# Substitutions in a nanobody directed at an ASCH domain-containing protein

A glutamate on an acid-rich helix was the landmark of this site, offering a negative charge right beside a patch of leucine and isoleucine side chains. It belonged to an ASCH domain-containing protein, the target of a 123-residue nanobody. All structures and outcomes described here were computed, and none was checked by experiment.

Target sequence: MDKLFKMHTFNIDKKWLDLIKSGEKKSEIRRYYLPLEGKKVGLMNNDTDKIELIITIGIILDLKELEPEDLELIFEEAKIDEEFKKYYPCNYLYTIKKVETVH

Starting nanobody: QVQLQESGGGLVQAGGSLRLSCAASERDDNIKGMGWFRQAPGREREFLAQIGWSGRFTYYAESVKDRTTISRDNAKNTVYLEMNNLNADDTGIYFCAASTFFLLALRGKLDYWGQGTQVTVSS

In silico complex, binder last:
Amino acid sequence: MDKLFKMHTFNIDKKWLDLIKSGEKKSEIRRYYLPLEGKKVGLMNNDTDKIELIITIGIILDLKELEPEDLELIFEEAKIDEEFKKYYPCNYLYTIKKVETVH
Amino acid sequence: QVQLQESGGGLVQAGGSLRLSCAASERDDNIKGMGWFRQAPGREREFLAQIGWSGRFTYYAESVKDRTTISRDNAKNTVYLEMNNLNADDTGIYFCAASTFFLLALRGKLDYWGQGTQVTVSS
């Protein structure tokens, strides 16, 4: 049992949640940096307001200074599409080290 | 098929430096990232550093970032690792690795590994 009972939560659409659950999506892109390296994060389904997965964050990478060709590879690996990139600031990559299903 | 060969290992005094090379046997355009791992006896392999295709992107494990440099020479298909201020905890086998994925830290299994080169830090 973790000594900290509070856990950070990311809200996420079902589409992305399912890709993380399947293992196809191994990283998450967010606007803000939070110091979550090695920490557990709950993924809350936007439609149900329930945490469905607990992930362990690996590394967090600042994307703002990357060359365009490197950034494009990161976007492909994060499974984000052109619409996501168009509407959301893609500033930080959070790698997913472990995925646990909440039962 | 790409083969990776490390060199530059050996016996090093505490407080000294290591300078490792990793030569790739041929160019493979599908390789998107290269980097270095190490393994101490009885421990799991740990990530140290990676360098991206452009050569400008580098990423370092937090535990070594202040004393470690990764670089590459595209003309020689070679990646280099330099680490300073060595101590006994740096003893282990150092492996070069390559992946068709840009971020080596995302992979539990990488596509290519070298045979490893032993680094031993003596007091």

Numbering runs sequentially along each chain and follows no antibody scheme. In the starting model, the binder's CDR3 set Phe101 against that glutamate, Glu77, and Phe102 against Asp70, Leu73 and Ile74 of the same helix. The binder's Phe57, Tyr59, Leu103 and Leu106 covered an adjoining surface formed by the target's strand residues Ile59, Leu61 and Thr95 and loop residue Leu66. Each mutant was built on the running best and compared with it.

## Phe102Tyr/Leu103Tyr

This CDR3 pair was predicted to be deleterious, and the starting nanobody remained the running best. Phe102 had lain on the target helix, its backbone hydrogen-bonded to Glu77, while Leu103 touched the target's Leu61. The mutant could not be placed reliably, so its contacts were unknown. Added bulk and hydroxyl groups may have suited this largely nonpolar patch poorly.

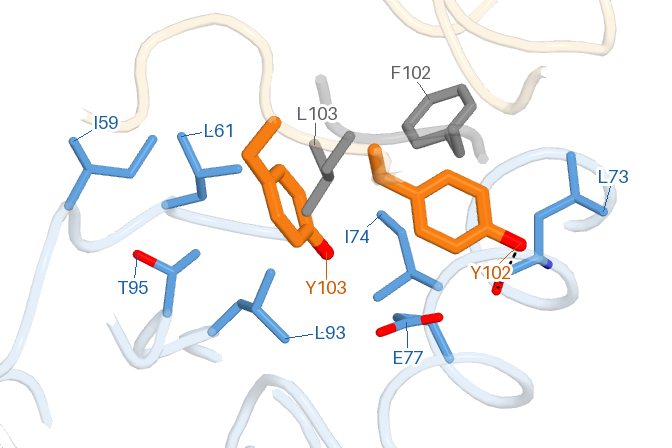
Phe102Tyr/Leu103Tyr near target Leu61, Leu73, Ile74 and Glu77, with old side chains in gray, new ones in orange and target residues in blue. The close-ups each come from a single predicted structure, whose polar contacts are dashed; only those that persist from model to model count as bonds in the text.

## Lys32Ile/Ser54Lys/Phe57Lys

The mutant was inferior by the score and was dropped. Lys32 in CDR1 had rested on the target's Leu73. In CDR2, Ser54 had hydrogen-bonded to the target's Asp70, and Phe57 had covered Leu61 and Leu66. No trustworthy binding mode emerged. Putting a charged lysine against two leucines was a plausible liability, though it was not tested alone.

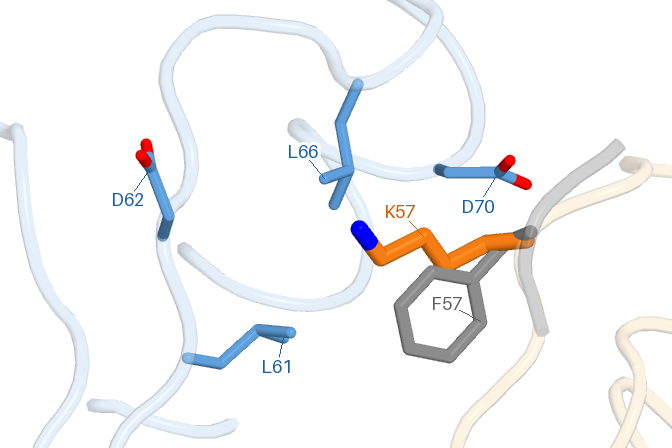
Phe57Lys near target Leu61, Leu66 and Asp70, with the mutant superimposed on the earlier design's pose.

## Lys32Arg/Phe101Trp/Leu106Glu

These substitutions were computed to be favorable and were carried forward. Arg32 kept the contact with the target's Leu73 and added salt bridges to Glu76 and Glu77, probably helped by the reach of its broad guanidinium group. The larger ring of Trp101 touched the target's Lys26 as well as Glu77. Glu106 hydrogen-bonded to the target's Thr95, where leucine had only packed, and the binder's Leu103 gained contact with Ile59. Any of these could have contributed.

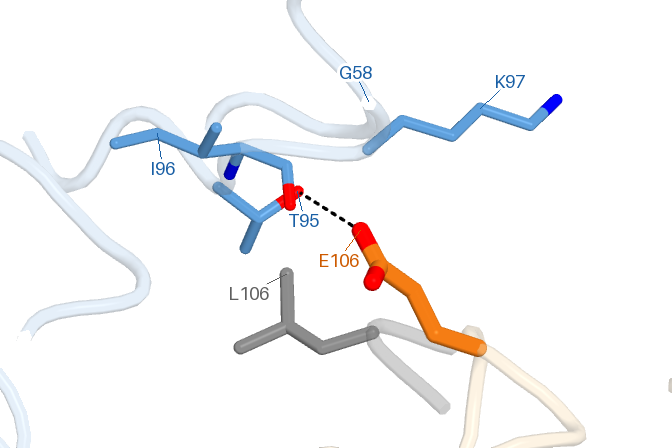
Leu106Glu near target Thr95 and Lys97, with the old binder superimposed on the new pose.

## Trp53Arg/Arg56His/Leu103Ile

Predicted to be beneficial, this mutant became the running best. In CDR3, Leu103 had touched the target's Ile59 and Leu61, whereas Ile103 met Ile59 and Thr95, perhaps because its branched shape fitted the strands better. Both CDR2 substitutions gave something up. Arg53 only grazed the target's Leu73, on which tryptophan had rested, and His56 stayed against Glu67 without arginine's salt bridge. The contacts therefore did not fully explain the gain.

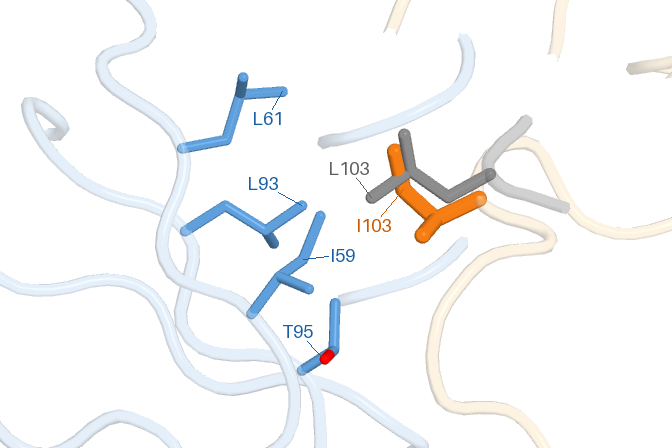
Leu103Ile among target Ile59, Leu61, Leu93 and Thr95.

## Arg53Lys/Ser54Gly/Phe102Tyr

This combination was computed to be strongly unfavorable and was discarded. Lys53 lost arginine's marginal contact with the target's Leu73, and Gly54 had no hydroxyl to offer Asp70. Tyr102 kept phenylalanine's contacts with the target helix and even added a hydrogen bond to Asp70. That new bond evidently did not rescue the mutant, which may have suffered from losing the serine's bond or from a more flexible CDR2.

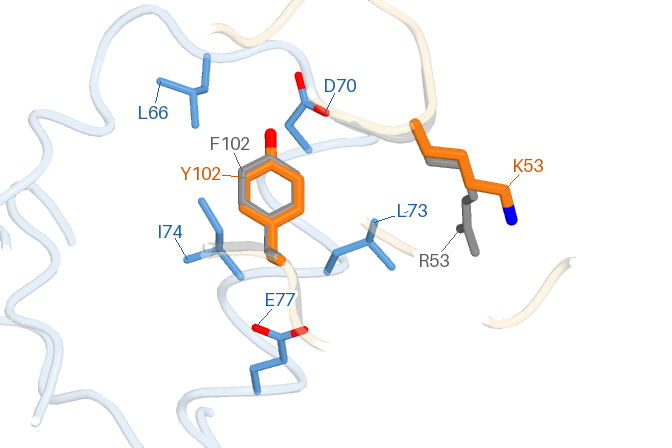
Phe102Tyr and Arg53Lys beside target Asp70, Leu73, Ile74 and Glu77.

## Ser54Lys/Trp101Phe

The pair was predicted to be neutral, leaving the running best unchanged. Lys54 exchanged the hydrogen bond to the target's Asp70 for a salt bridge to Glu69. Phe101 touched the target's Lys26 and Glu77, just as tryptophan had. Barring effects that cancelled, position 54 seemed able to use either acidic partner, and position 101 to accept either ring.

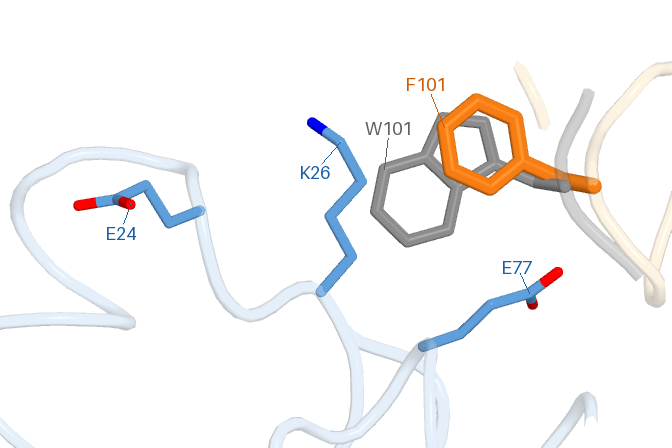
Trp101Phe beside target Glu24, Lys26 and Glu77.

## Arg32Lys/Ser54Leu/Glu106Ser

By the score, this mutant was far inferior, and it was not kept. Lys32 still touched the target's Leu73 but made neither salt bridge to Glu76 or Glu77, suggesting that positive charge alone was insufficient. Leu54 leaned on the target's Glu69 and could not hydrogen-bond to Asp70. In the running best, Glu106 had by now settled against the target's Gly58 and Ile59 with a salt bridge to Lys97, and the shorter serine retained only Gly58. Polar interactions thus disappeared at every substituted position.

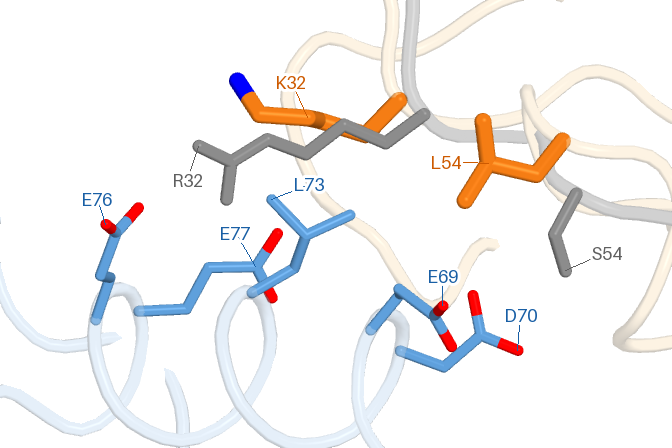
Arg32Lys and Ser54Leu along target Glu69, Asp70, Leu73, Glu76 and Glu77.

## Arg32Gly/Phe102Tyr

A strongly deleterious effect was predicted, so the running best stood. Both original residues had gripped the target helix around Leu73 and Glu77, and the mutant had no dependable placement. Glycine removed the side chain that formed the salt bridges, a likely cost. Tyr102 had now appeared in three poorer mutants, but always with other substitutions, so its own effect remained uncertain.

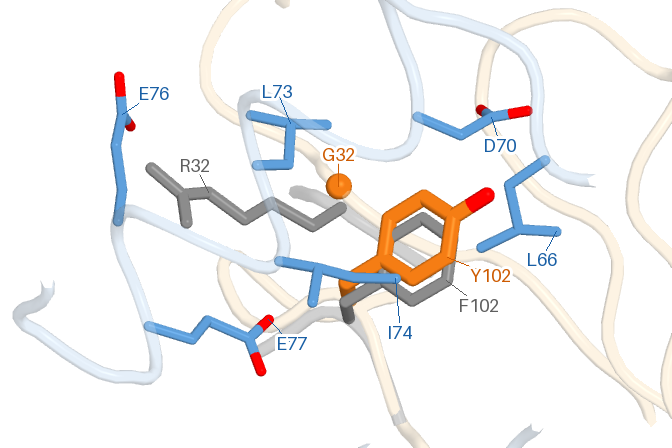
Phe102Tyr and Arg32Gly near target Asp70, Leu73, Glu76 and Glu77.

## Thr100Arg/Trp101Gln/Ile103Asn

These CDR3 substitutions were computed to be highly unfavorable and were abandoned. Thr100 had only brushed the target's Glu77, but Trp101 had lain against Lys26 and Glu77, and Ile103 against Ile59 and Thr95. The model could not settle on a convincing complex. Replacing a ring and a branched hydrocarbon with polar amides probably removed packing that a new arginine near the acidic helix could not make up for.

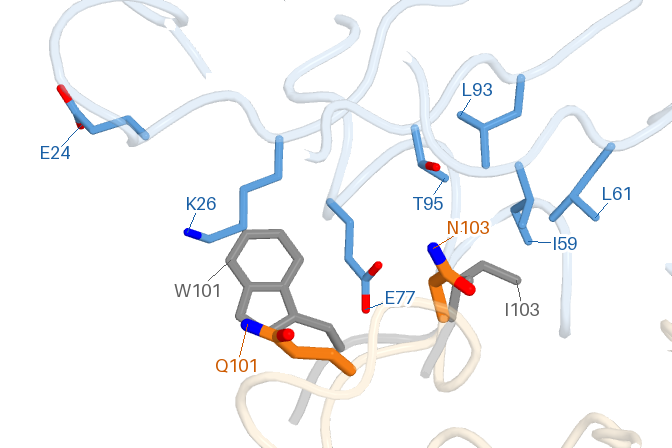
Ile103Asn and Trp101Gln near target Lys26, Ile59, Glu77 and Thr95.

## Gly52Ser/Lys109Asn

This mutant was superior by the score and took over as the running best. Neither original residue had touched the target consistently. Ser52 in CDR2 just reached the target's Asp70, Asn109 in CDR3 made no lasting contact, and the binder's Glu106 lost its salt bridge to Lys97. The contacts did not account for the improvement, although serine might have steadied its loop.

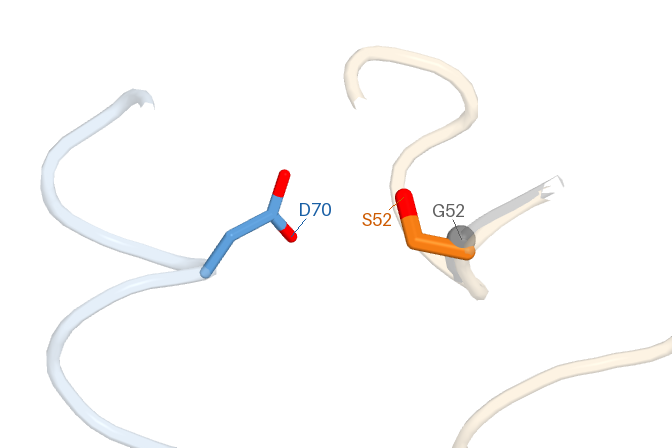
Gly52Ser near target Asp70.

## Ser52Val/Phe57Val/Glu106Leu

The three were predicted to be markedly deleterious and were not adopted. Val52 skimmed the target's Asp70 as serine had. Val57 reached Leu66 but no longer Leu61, and the binder's Phe102 lost a contact it had acquired with Leu66. Leu106 returned to the target's Thr95, in place of glutamate's faint contact with Lys97. Thinner coverage of the two target leucines was a reasonable explanation, though not an isolated one.

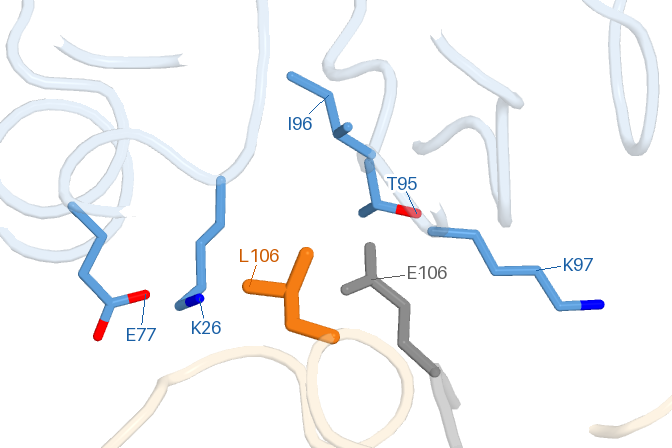
Glu106Leu near target Thr95, Ile96 and Lys97.

## Ala105Thr/Leu110Val

The calculation found this CDR3 pair favorable, and both substitutions were retained. Ala105 had scarcely reached the target's Ile59, whereas the larger threonine packed against it. Position 110 had no stable target contact with either side chain, but the neighboring Asn109 gained a hydrogen bond to the target's Lys26. Better filling at the strand and a small adjustment of the loop may both have helped.

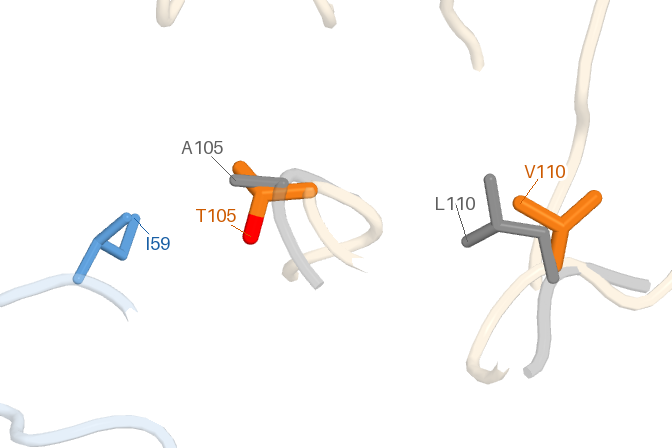
Ala105Thr and Leu110Val, shown with target Ile59.

## Asn30Ser/Gly33Ala/Gly108Glu

This mutant was about level by the score and was not carried forward. Positions 30 and 33 in CDR1 and 108 in CDR3 made no persistent target contact before or after, consistent with their tolerating these changes.

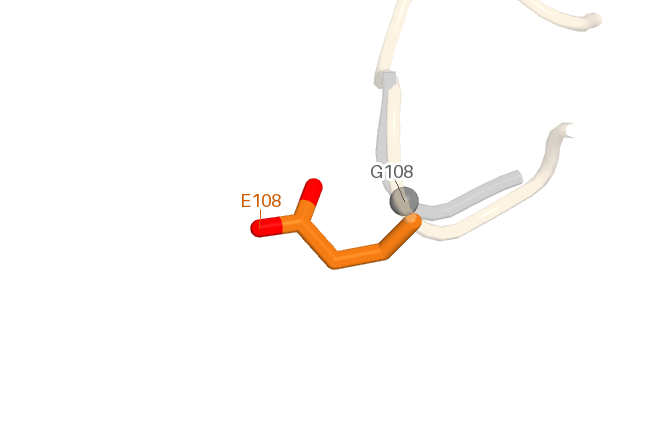
Gly108Glu, with no target residue close enough to be drawn.

## Arg32Leu/Arg53Ile

Replacing both arginines was computed to be very unfavorable, and the running best kept them. Leu32 preserved the packing on the target's Leu73 but could not pair with Glu76 or Glu77. Ile53 lost the slight touch on Leu73, and the binder's Ser54 lost a contact it had developed with Glu69. Nonpolar side chains appeared to be poor replacements for positive ones beside so acidic a helix.

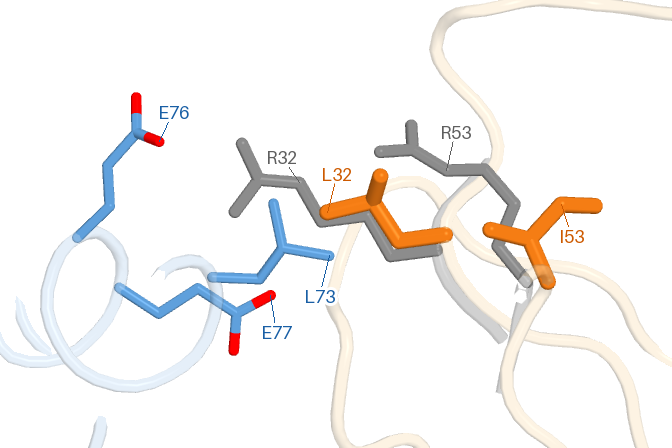
Arg32Leu and Arg53Ile near target Leu73, Glu76 and Glu77.

## Arg32Tyr/Gly33Ser/Ile103Phe

The prediction was strongly deleterious, and the mutant was set aside. Tyr32 lay on the target's Leu73 and hydrogen-bonded to Glu76, but the salt bridges were gone. Ser33, like glycine, stayed clear of the target. Ile103 had by then been touching the target's Ile59, Leu61 and Thr95, and phenylalanine traded Leu61 for Leu93. The binder's Tyr59, Phe102 and Thr105 lost contact with Leu61, Leu66 and Ile59 respectively, suggesting that the bulkier ring displaced its neighbors.

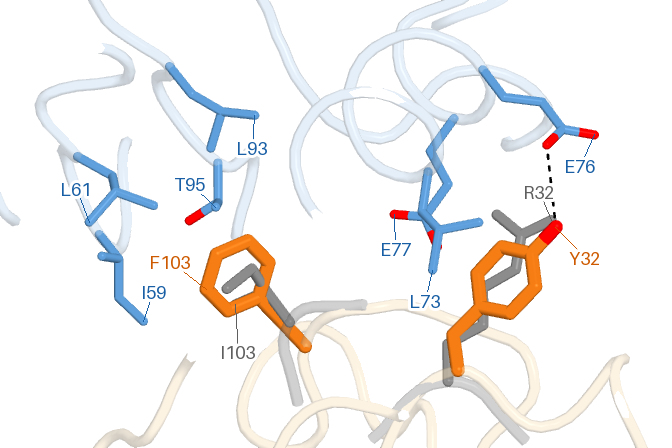
Ile103Phe and Arg32Tyr near target Ile59, Leu61, Leu73, Glu76 and Leu93.

## Phe57Trp/Phe102Pro

This pair proved far inferior by the score and was rejected. Trp57 kept the target's Leu61 and Leu66 and added Glu65. Pro102 still touched the helix but lost Leu66 and the backbone hydrogen bond to Glu77, as would be expected of a residue lacking an amide hydrogen. The nanobody shifted, and its Arg32 left Glu76 and Glu77 for Asp70. New contacts from the binder's Ser54 to Glu67 and Trp101 to Leu73 apparently did not compensate.

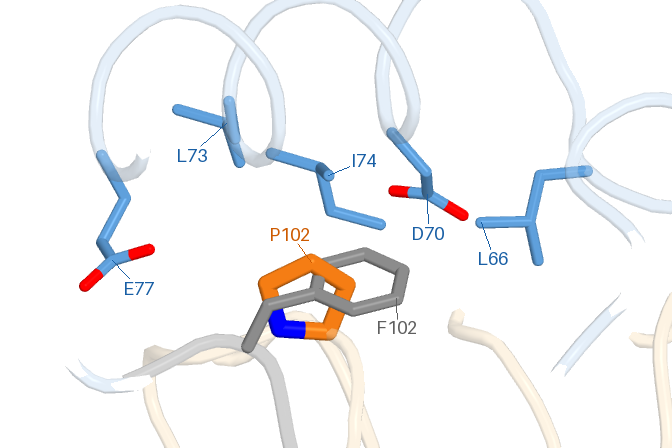
Phe102Pro against target Leu66, Asp70, Leu73, Ile74 and Glu77.

## The resulting nanobody

The best design overall was the one completed by Ala105Thr/Leu110Val, which also carried Lys32Arg, Gly52Ser, Trp53Arg, Arg56His, Phe101Trp, Leu103Ile, Leu106Glu and Lys109Asn. It was far superior to the start by the score, and its interface was predicted with confidence.

Final nanobody: QVQLQESGGGLVQAGGSLRLSCAASERDDNIRGMGWFRQAPGREREFLAQISRSGHFTYYAESVKDRTTISRDNAKNTVYLEMNNLNADDTGIYFCAASTWFILTERGNVDYWGQGTQVTVSS

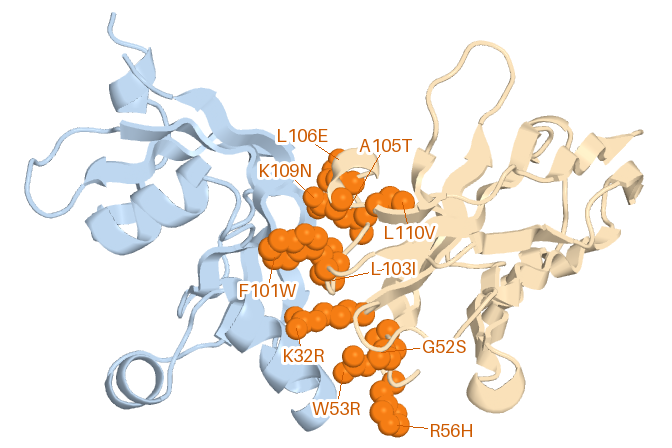
The final complex, with the target in pale blue, the binder in pale orange and side chains that differ from the start as orange spheres.

## What the predictions favored

Against the target helix, the predictions favored arginine at binder position 32, which lay on Leu73 and paired with Glu76 and Glu77. They also favored an aromatic ring at 101, and phenylalanine at 102 with its backbone hydrogen bond to Glu77. Binder position 54 did best with a polar partner for the target's Asp70 or Glu69.

On the adjoining surface, the preferred binder had Phe57 and Tyr59 over the target's Leu61, with the compact Ile103 and Thr105 against Ile59. At the rim, its Glu106 lay beside the target's Lys97 and its Asn109 bonded to Lys26.

The predictions disfavored mutants that replaced Arg32, even with lysine, put valine or lysine at 57, altered Phe102, or placed an aromatic or polar residue at 103. Because substitutions always came in groups, these preferences remained inferences. Overall, the models favored arginine and hydrogen-bond donors facing the acidic helix, and snug nonpolar packing over the leucines and isoleucines beside it.